Scientist: The target is a phosphotyrosine protein phosphatase from Pseudomonadota: MFAQQSVKRVLFICNQNRLRSPTAEQVFADYPGLEVASAGTNNDAENPLTGELVEWADMVVVMERQHKARLQRKFRTSLRGQYIICSDIPNDYRFMDPELVYLLTTRMARHLPKT

The starting binder is: SEERNRRYLEQAREWYKRAIELAIKAGKAELFGEMAEKILEKVEETYRKAKENPGIPEKEVVRVFEKQLRRMKRLINYLEEEVEEKEEKRRRGQ

Co-folded model of the target and the binder:
Amino acid sequence: MFAQQSVKRVLFICNQNRLRSPTAEQVFADYPGLEVASAGTNNDAENPLTGELVEWADMVVVMERQHKARLQRKFRTSLRGQYIICSDIPNDYRFMDPELVYLLTTRMARHLPKT
Amino acid sequence: SEERNRRYLEQAREWYKRAIELAIKAGKAELFGEMAEKILEKVEETYRKAKENPGIPEKEVVRVFEKQLRRMKRLINYLEEEVEEKEEKRRRGQ
Repeated sequence: MFAQQSVKRVLFICNQNRLRSPTAEQVFADYPGLEVASAGTNNDAENPLTGELVEWADMVVVMERQHKARLQRKFRTSLRGQYIICSDIPNDYRFMDPELVYLLTTRMARHLPKT
Repeated sequence: SEERNRRYLEQAREWYKRAIELAIKAGKAELFGEMAEKILEKVEETYRKAKENPGIPEKEVVRVFEKQLRRMKRLINYLEEEVEEKEEKRRRGQ
């Protein structure tokens, strides 16, 4: 468990930045003590991941293991010891799907500061 | 720049109106109308802060505007799909 003591910058990542990571950004948009953003690993993603975004983040949340591998491969020089977790949420949900919201809420709870 | 920031604000206001219209049509105005309103409020606050505080780096101001506009666009796209699906069901359910 990672203990956090200040405002934390959390970056949510999936492939296209259309469904999973934007839902996560929306769900945690107003969470106390957080600043959140989302991006996609594909070049044609809605908000393509950049080294600048990786450097901005204190914590990175990927949805699948392939996203983590891609992050580590493509952005090696931007990684400076950020806390990286994988939520293991497959690409089976539409934006703001109640089940996706439930999975995000429950799987992120132990990684976020208490309110 | 002031002109760029004004364009972001005007875009957010235009998309807000579209989002509200769609939320009503989808029968989801309470939840998604509130969401659209919060997004617009953040854009308006960002515009005001940038105007009142010229020392804020423009890169940071742009980042916030672009984030909020992406949120609004995603909401609009979602609601358009909901309205389209609802209209299709009505046609079939005669």

All effects on binding are inferred from computed structures of the complex, and neither structures nor outcomes are measured.

What does G93R do, at the end of the binder's helix 3?

Colleague: It is expected to make little difference. With glycine or arginine there, the binder has no reliable placement on the target, so the start remains the running best.

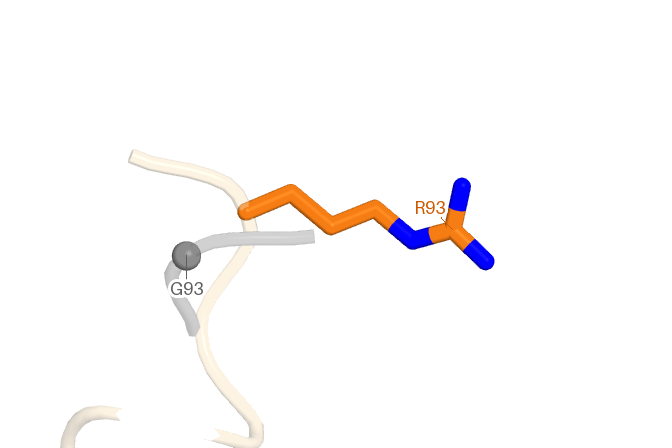
G93R, with the old binder overlaid on the new pose, the old side chain gray and the new orange; target residues, blue in close-ups, are too distant to draw here. In every panel, a dashed line is a polar contact in that particular model; the text counts only contacts that most of the models share.

Scientist: And R70L, in the same helix?

Colleague: No real change is expected, and it isn't kept. Leu70 lies against the target's Glu46 and Asn47, but these polar loop residues probably offer a hydrophobic side chain little.

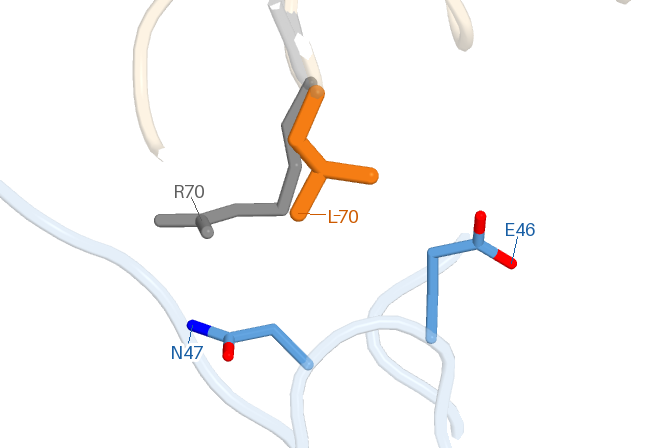
R70L beside target Glu46 and Asn47.

Scientist: What about K42L+R74E, in helices 2 and 3?

Colleague: The pair is expected to hurt and is dropped. Both edits remove positive charge, but without a dependable pose, neither can be singled out.

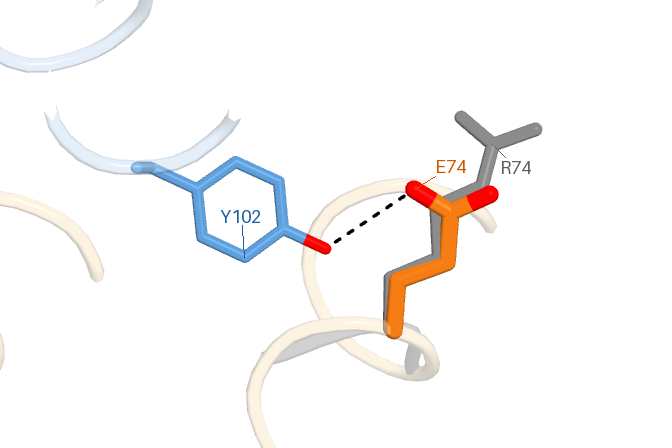
R74E near target Tyr102, with the old binder overlaid on the new pose.

Scientist: How does E81I fare, in helix 3?

Colleague: It should be about neutral. Trading an acid for a branched hydrophobic side chain leaves the docking uncertain, and the start stands.

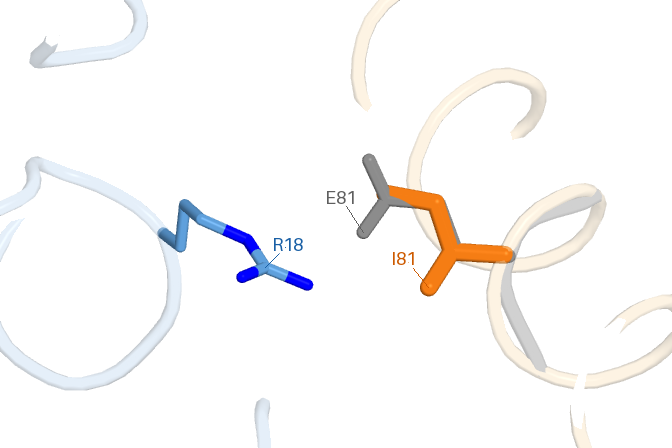
E81I near target Arg18, with the old binder overlaid on the new pose.

Scientist: And R63K, earlier in that helix?

Colleague: Little effect is expected, so arginine stays. Lysine is also long and positive, and the binder's placement remains unresolved.

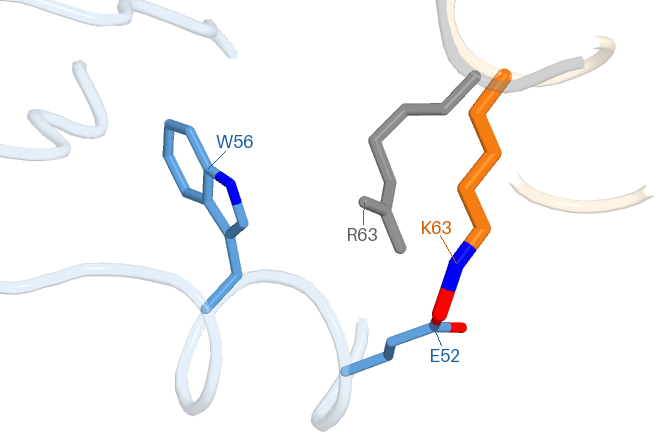
R63K with target Glu52 and Trp56.

Scientist: What about R63H?

Colleague: That is expected to neither help nor hurt. A small polar ring doesn't settle the pose either, and it is set aside.

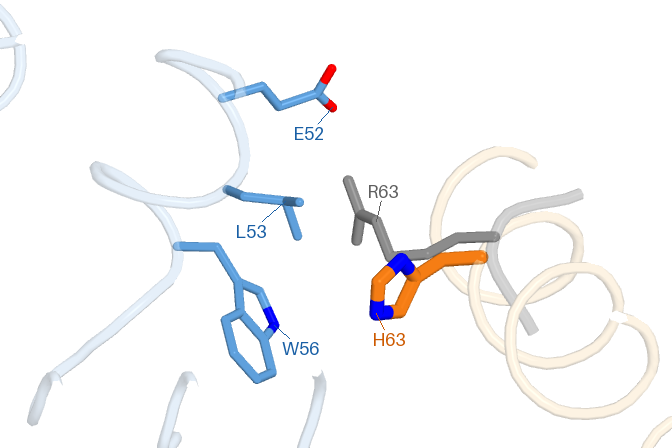
R63H with target Glu52, Leu53 and Trp56.

Scientist: What does M35Q do, in helix 2?

Colleague: Essentially nothing, by the prediction. A polar amide replaces a hydrophobic chain of similar length, with no trustworthy contacts to compare. The start is still the running best.

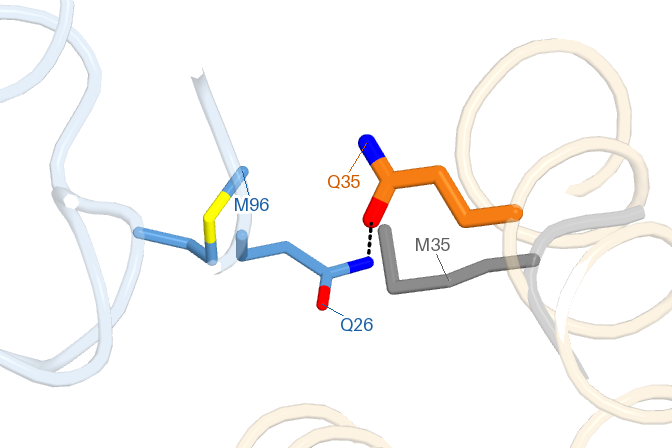
M35Q with target Gln26 and Met96.

Scientist: And R74F, in helix 3?

Colleague: This is expected to help, and it becomes the running best. The binder now takes a definite pose, with Phe74 against the target's Arg18, Pro22, Glu46 and Phe95. An uncharged ring probably suits the proline and phenylalanine surfaces better than a charged side chain does.

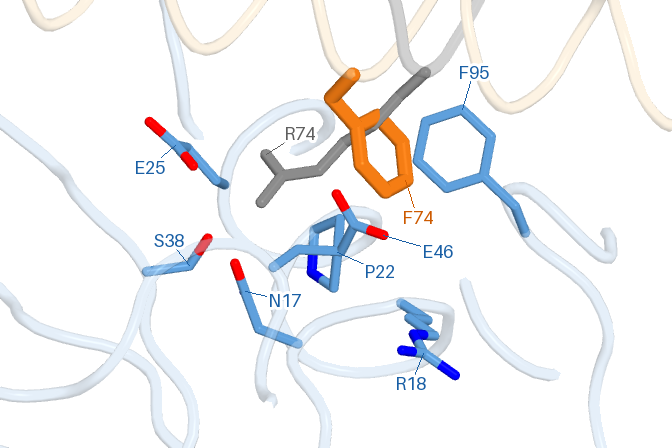
R74F among target residues including Arg18, Pro22, Glu46 and Phe95.

Scientist: With Phe74 in place, what does R70E do?

Colleague: It is expected to hurt badly, so Arg70 stays. That arginine rests on the target's Asn47, and with glutamate the pose becomes unreliable. Repulsion from the target's Glu46 is plausible, and would fit uncharged leucine being tolerated on the starting binder.

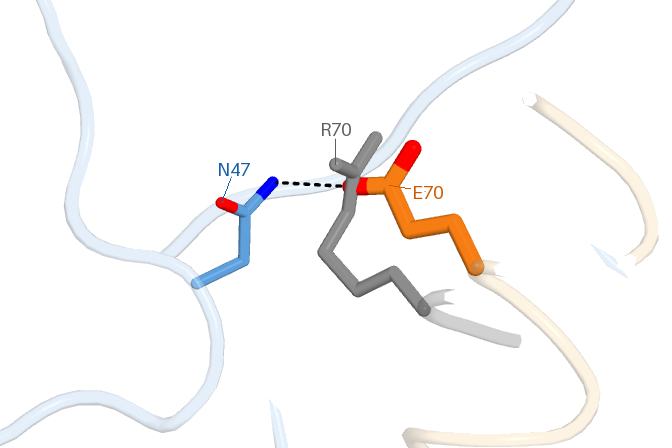
R70E beside target Asn47.

Scientist: What about L75S+Y78F, both in helix 3?

Colleague: Together they are expected to help greatly, and both carry forward. Leu75 has no consistent target contact, while Ser75 grazes the target's Phe95. Tyr78 already leans on Phe95, and Phe78, lacking the hydroxyl, also reaches the target's Arg94.

Elsewhere, binder Met35 meets target Met96, and binder Lys73 forms a salt bridge with target Glu46. Binder Arg63 loses an unfavorable approach to the like-charged target Arg9, while binder Val64 and Phe74 lose contact with target Phe2 and Arg18, respectively. The binder seems to reseat itself, and neither edit alone can take the credit.

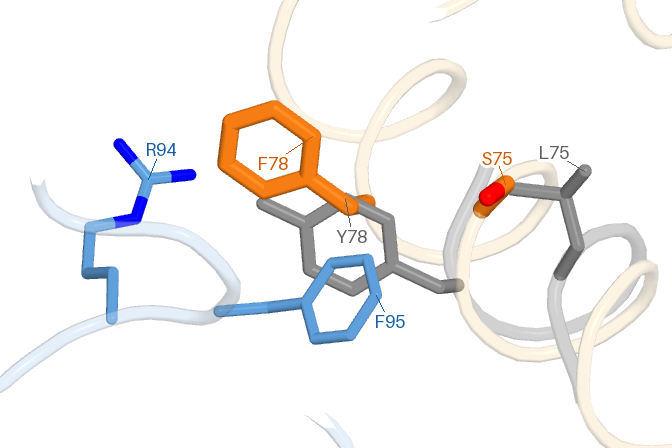
L75S+Y78F with target Arg94 and Phe95.

Scientist: And E82R, a turn further along?

Colleague: Expect it to hurt a great deal. Glu82 forms a salt bridge with the target's Arg94, whereas the arginine variant has no clear docking position. Two facing positive charges probably repel, and the edit is rejected.

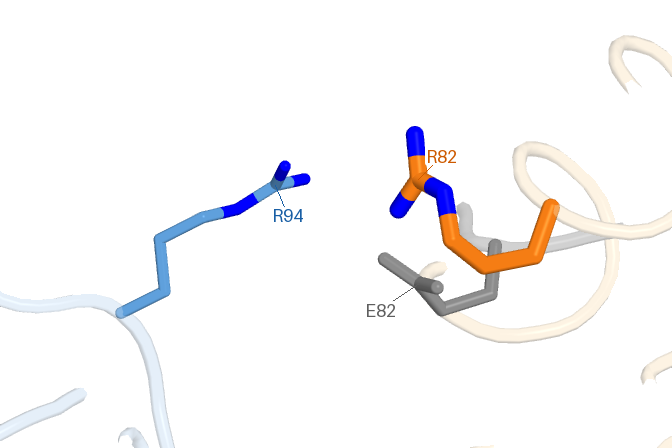
E82R with target Arg94.

Scientist: How about K49E, in helix 2?

Colleague: That reversal is expected to help, and it joins the running best. Lys49 only brushes the target's Phe2, while Glu49 sits against it. Closer packing may contribute, though the contacts don't explain why an acid is preferred.

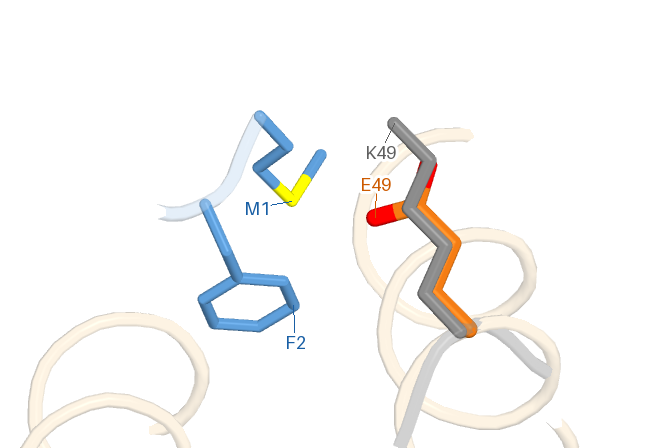
K49E with target Met1 and Phe2.

Scientist: And E45K, a turn earlier?

Colleague: It is expected to hurt, so Glu45 stays. Either side chain contacts the target's Met1, and binder Val64 even gains a contact with Met1. The contacts don't account for this result.

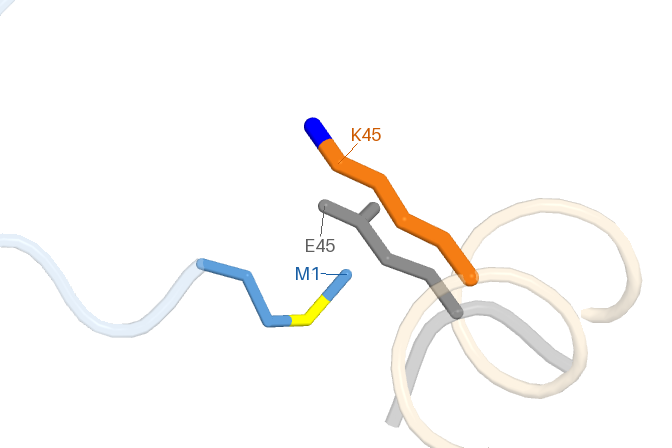
E45K beside target Met1.

Scientist: What does R71Y do, in helix 3?

Colleague: This variant is expected to hurt severely and is discarded. Arg71 lies along the target's Glu25 and hydrogen-bonds to its Gln26, but with tyrosine no convincing pose emerges. A rigid, neutral ring probably cannot replace a flexible, positive donor on that polar stretch of helix.

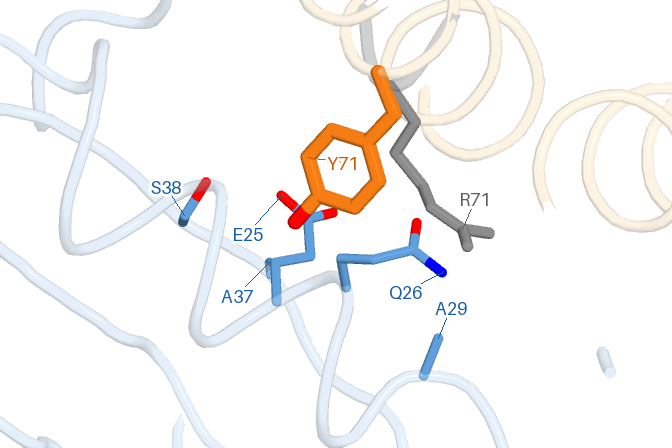
R71Y overlaid on the earlier design's pose, with target residues including Glu25, Gln26 and Ala29.

Scientist: And R63F?

Colleague: It is expected to help and is carried forward. Arg63 just skims the target's Trp56, whereas Phe63 nestles against both its Leu53 and Trp56, and binder Val64 picks up target Met1. A hydrophobic ring seems to suit that patch. Lysine and histidine bring no gain here, though they sit in a binder without a settled pose, so the comparison is loose.

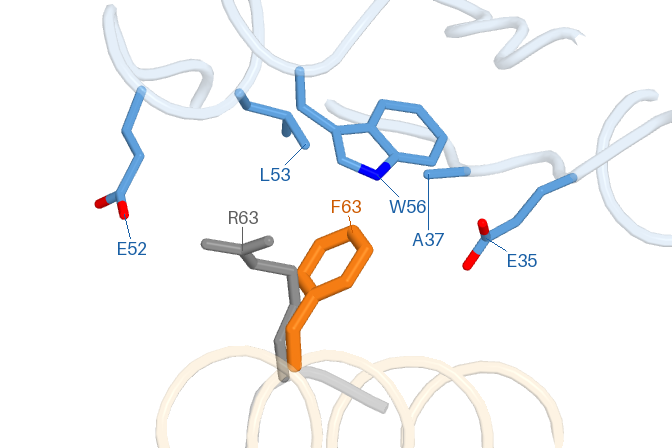
R63F with target residues including Glu52, Leu53 and Trp56.

Scientist: What about E60F+R71H, both in helix 3?

Colleague: The combination is expected to hurt heavily, and neither edit is kept. Glu60 rests on the target's Phe2, while Phe60 only grazes its Glu35. His71 contacts the target's Pro22 and hydrogen-bonds to its Glu25 and Gln26, which looks reasonable locally. However, binder Lys42 loses its hydrogen bond to the backbone of target Ala29 and its salt bridge with target Asp30, and binder Val61 leaves Phe2. Those losses may explain the outcome, but cannot be assigned to one edit.

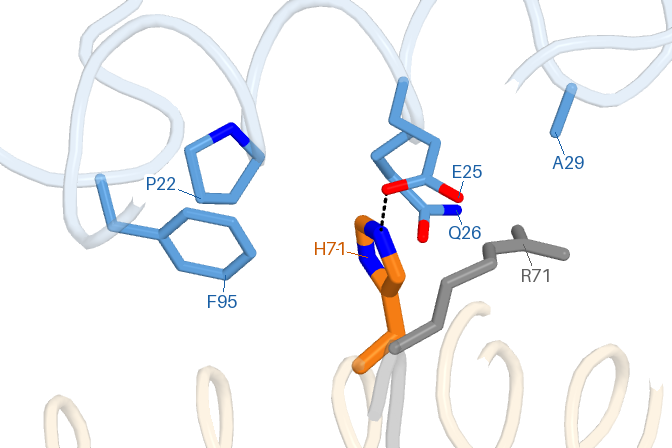
R71H with target residues including Pro22, Glu25 and Gln26.

Scientist: And E82V?

Colleague: It is expected to help, giving a new running best. Glu82's salt bridge with target Arg94 gives way to a glancing contact from valine, and binder Val64 loses target Met1, so the contacts don't explain the gain. The bridge may be dispensable because binder Glu81 and Glu85 pair with Arg94 in this variant. That would suggest E82R suffers from adding positive charge rather than from losing the acid.

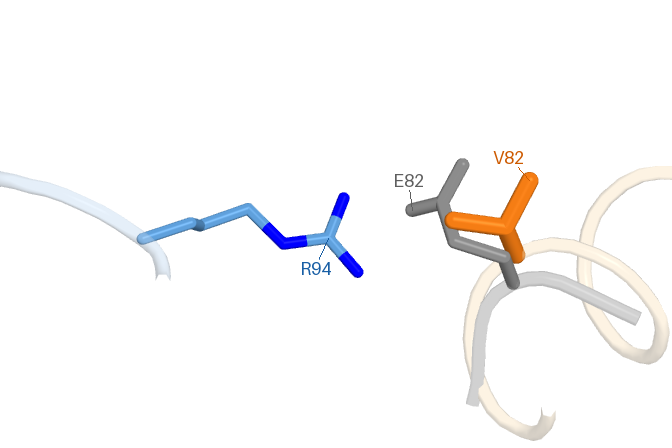
E82V with target Arg94.

Scientist: Which design comes out best overall?

Colleague: The one carrying K49E+R63F+R74F+L75S+Y78F+E82V, which has a confidently modelled interface and is predicted to bind far better than the start: SEERNRRYLEQAREWYKRAIELAIKAGKAELFGEMAEKILEKVEETYREAKENPGIPEKEVVFVFEKQLRRMKFSINFLEEVVEEKEEKRRRGQ

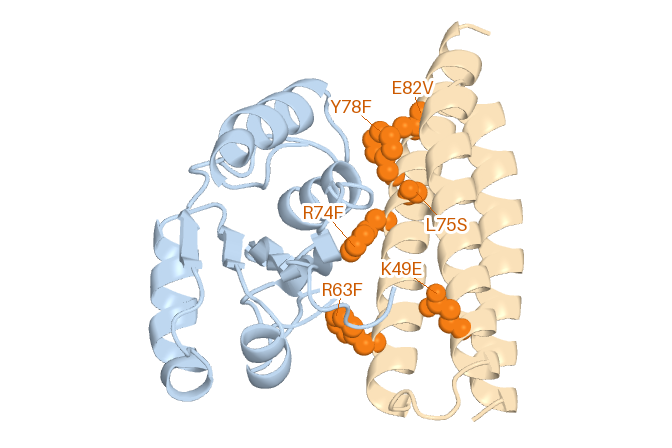
The final complex, with the target pale blue, the binder pale orange and side chains that differ from the start as orange spheres.

Scientist: What does this target want from a binder?

Colleague: The predictions favor aromatic, nonpolar side chains along binder helix 3: Phe74 on the target's Pro22 and Phe95, Phe63 on its Leu53 and Trp56, and Phe78 on its Arg94 and Phe95. Single edits support the first two, while Phe78 is supported only together with Ser75. Binder Phe32 and Met35 add packing on target Phe95 and Met96, and binder Thr46, Glu49, Ile56, Glu60, Val61 and Val64 surround target Phe2.

Around that packing, they favor complementary charges and hydrogen bonds. The binder's Lys38 and Lys42 pair with target Asp30, and its Lys59, Lys67 and Lys73 with target Glu52, Glu35 and Glu46, respectively. Binder Arg71 engages target Glu25 and Gln26, while binder Glu81 and Glu85 meet target Arg94, with a small nonpolar valine preferred at binder position 82.

They disfavor glutamate at binder position 70, lysine at 45, arginine at 82 and tyrosine at 71, along with the pairs K42L+R74E and E60F+R71H.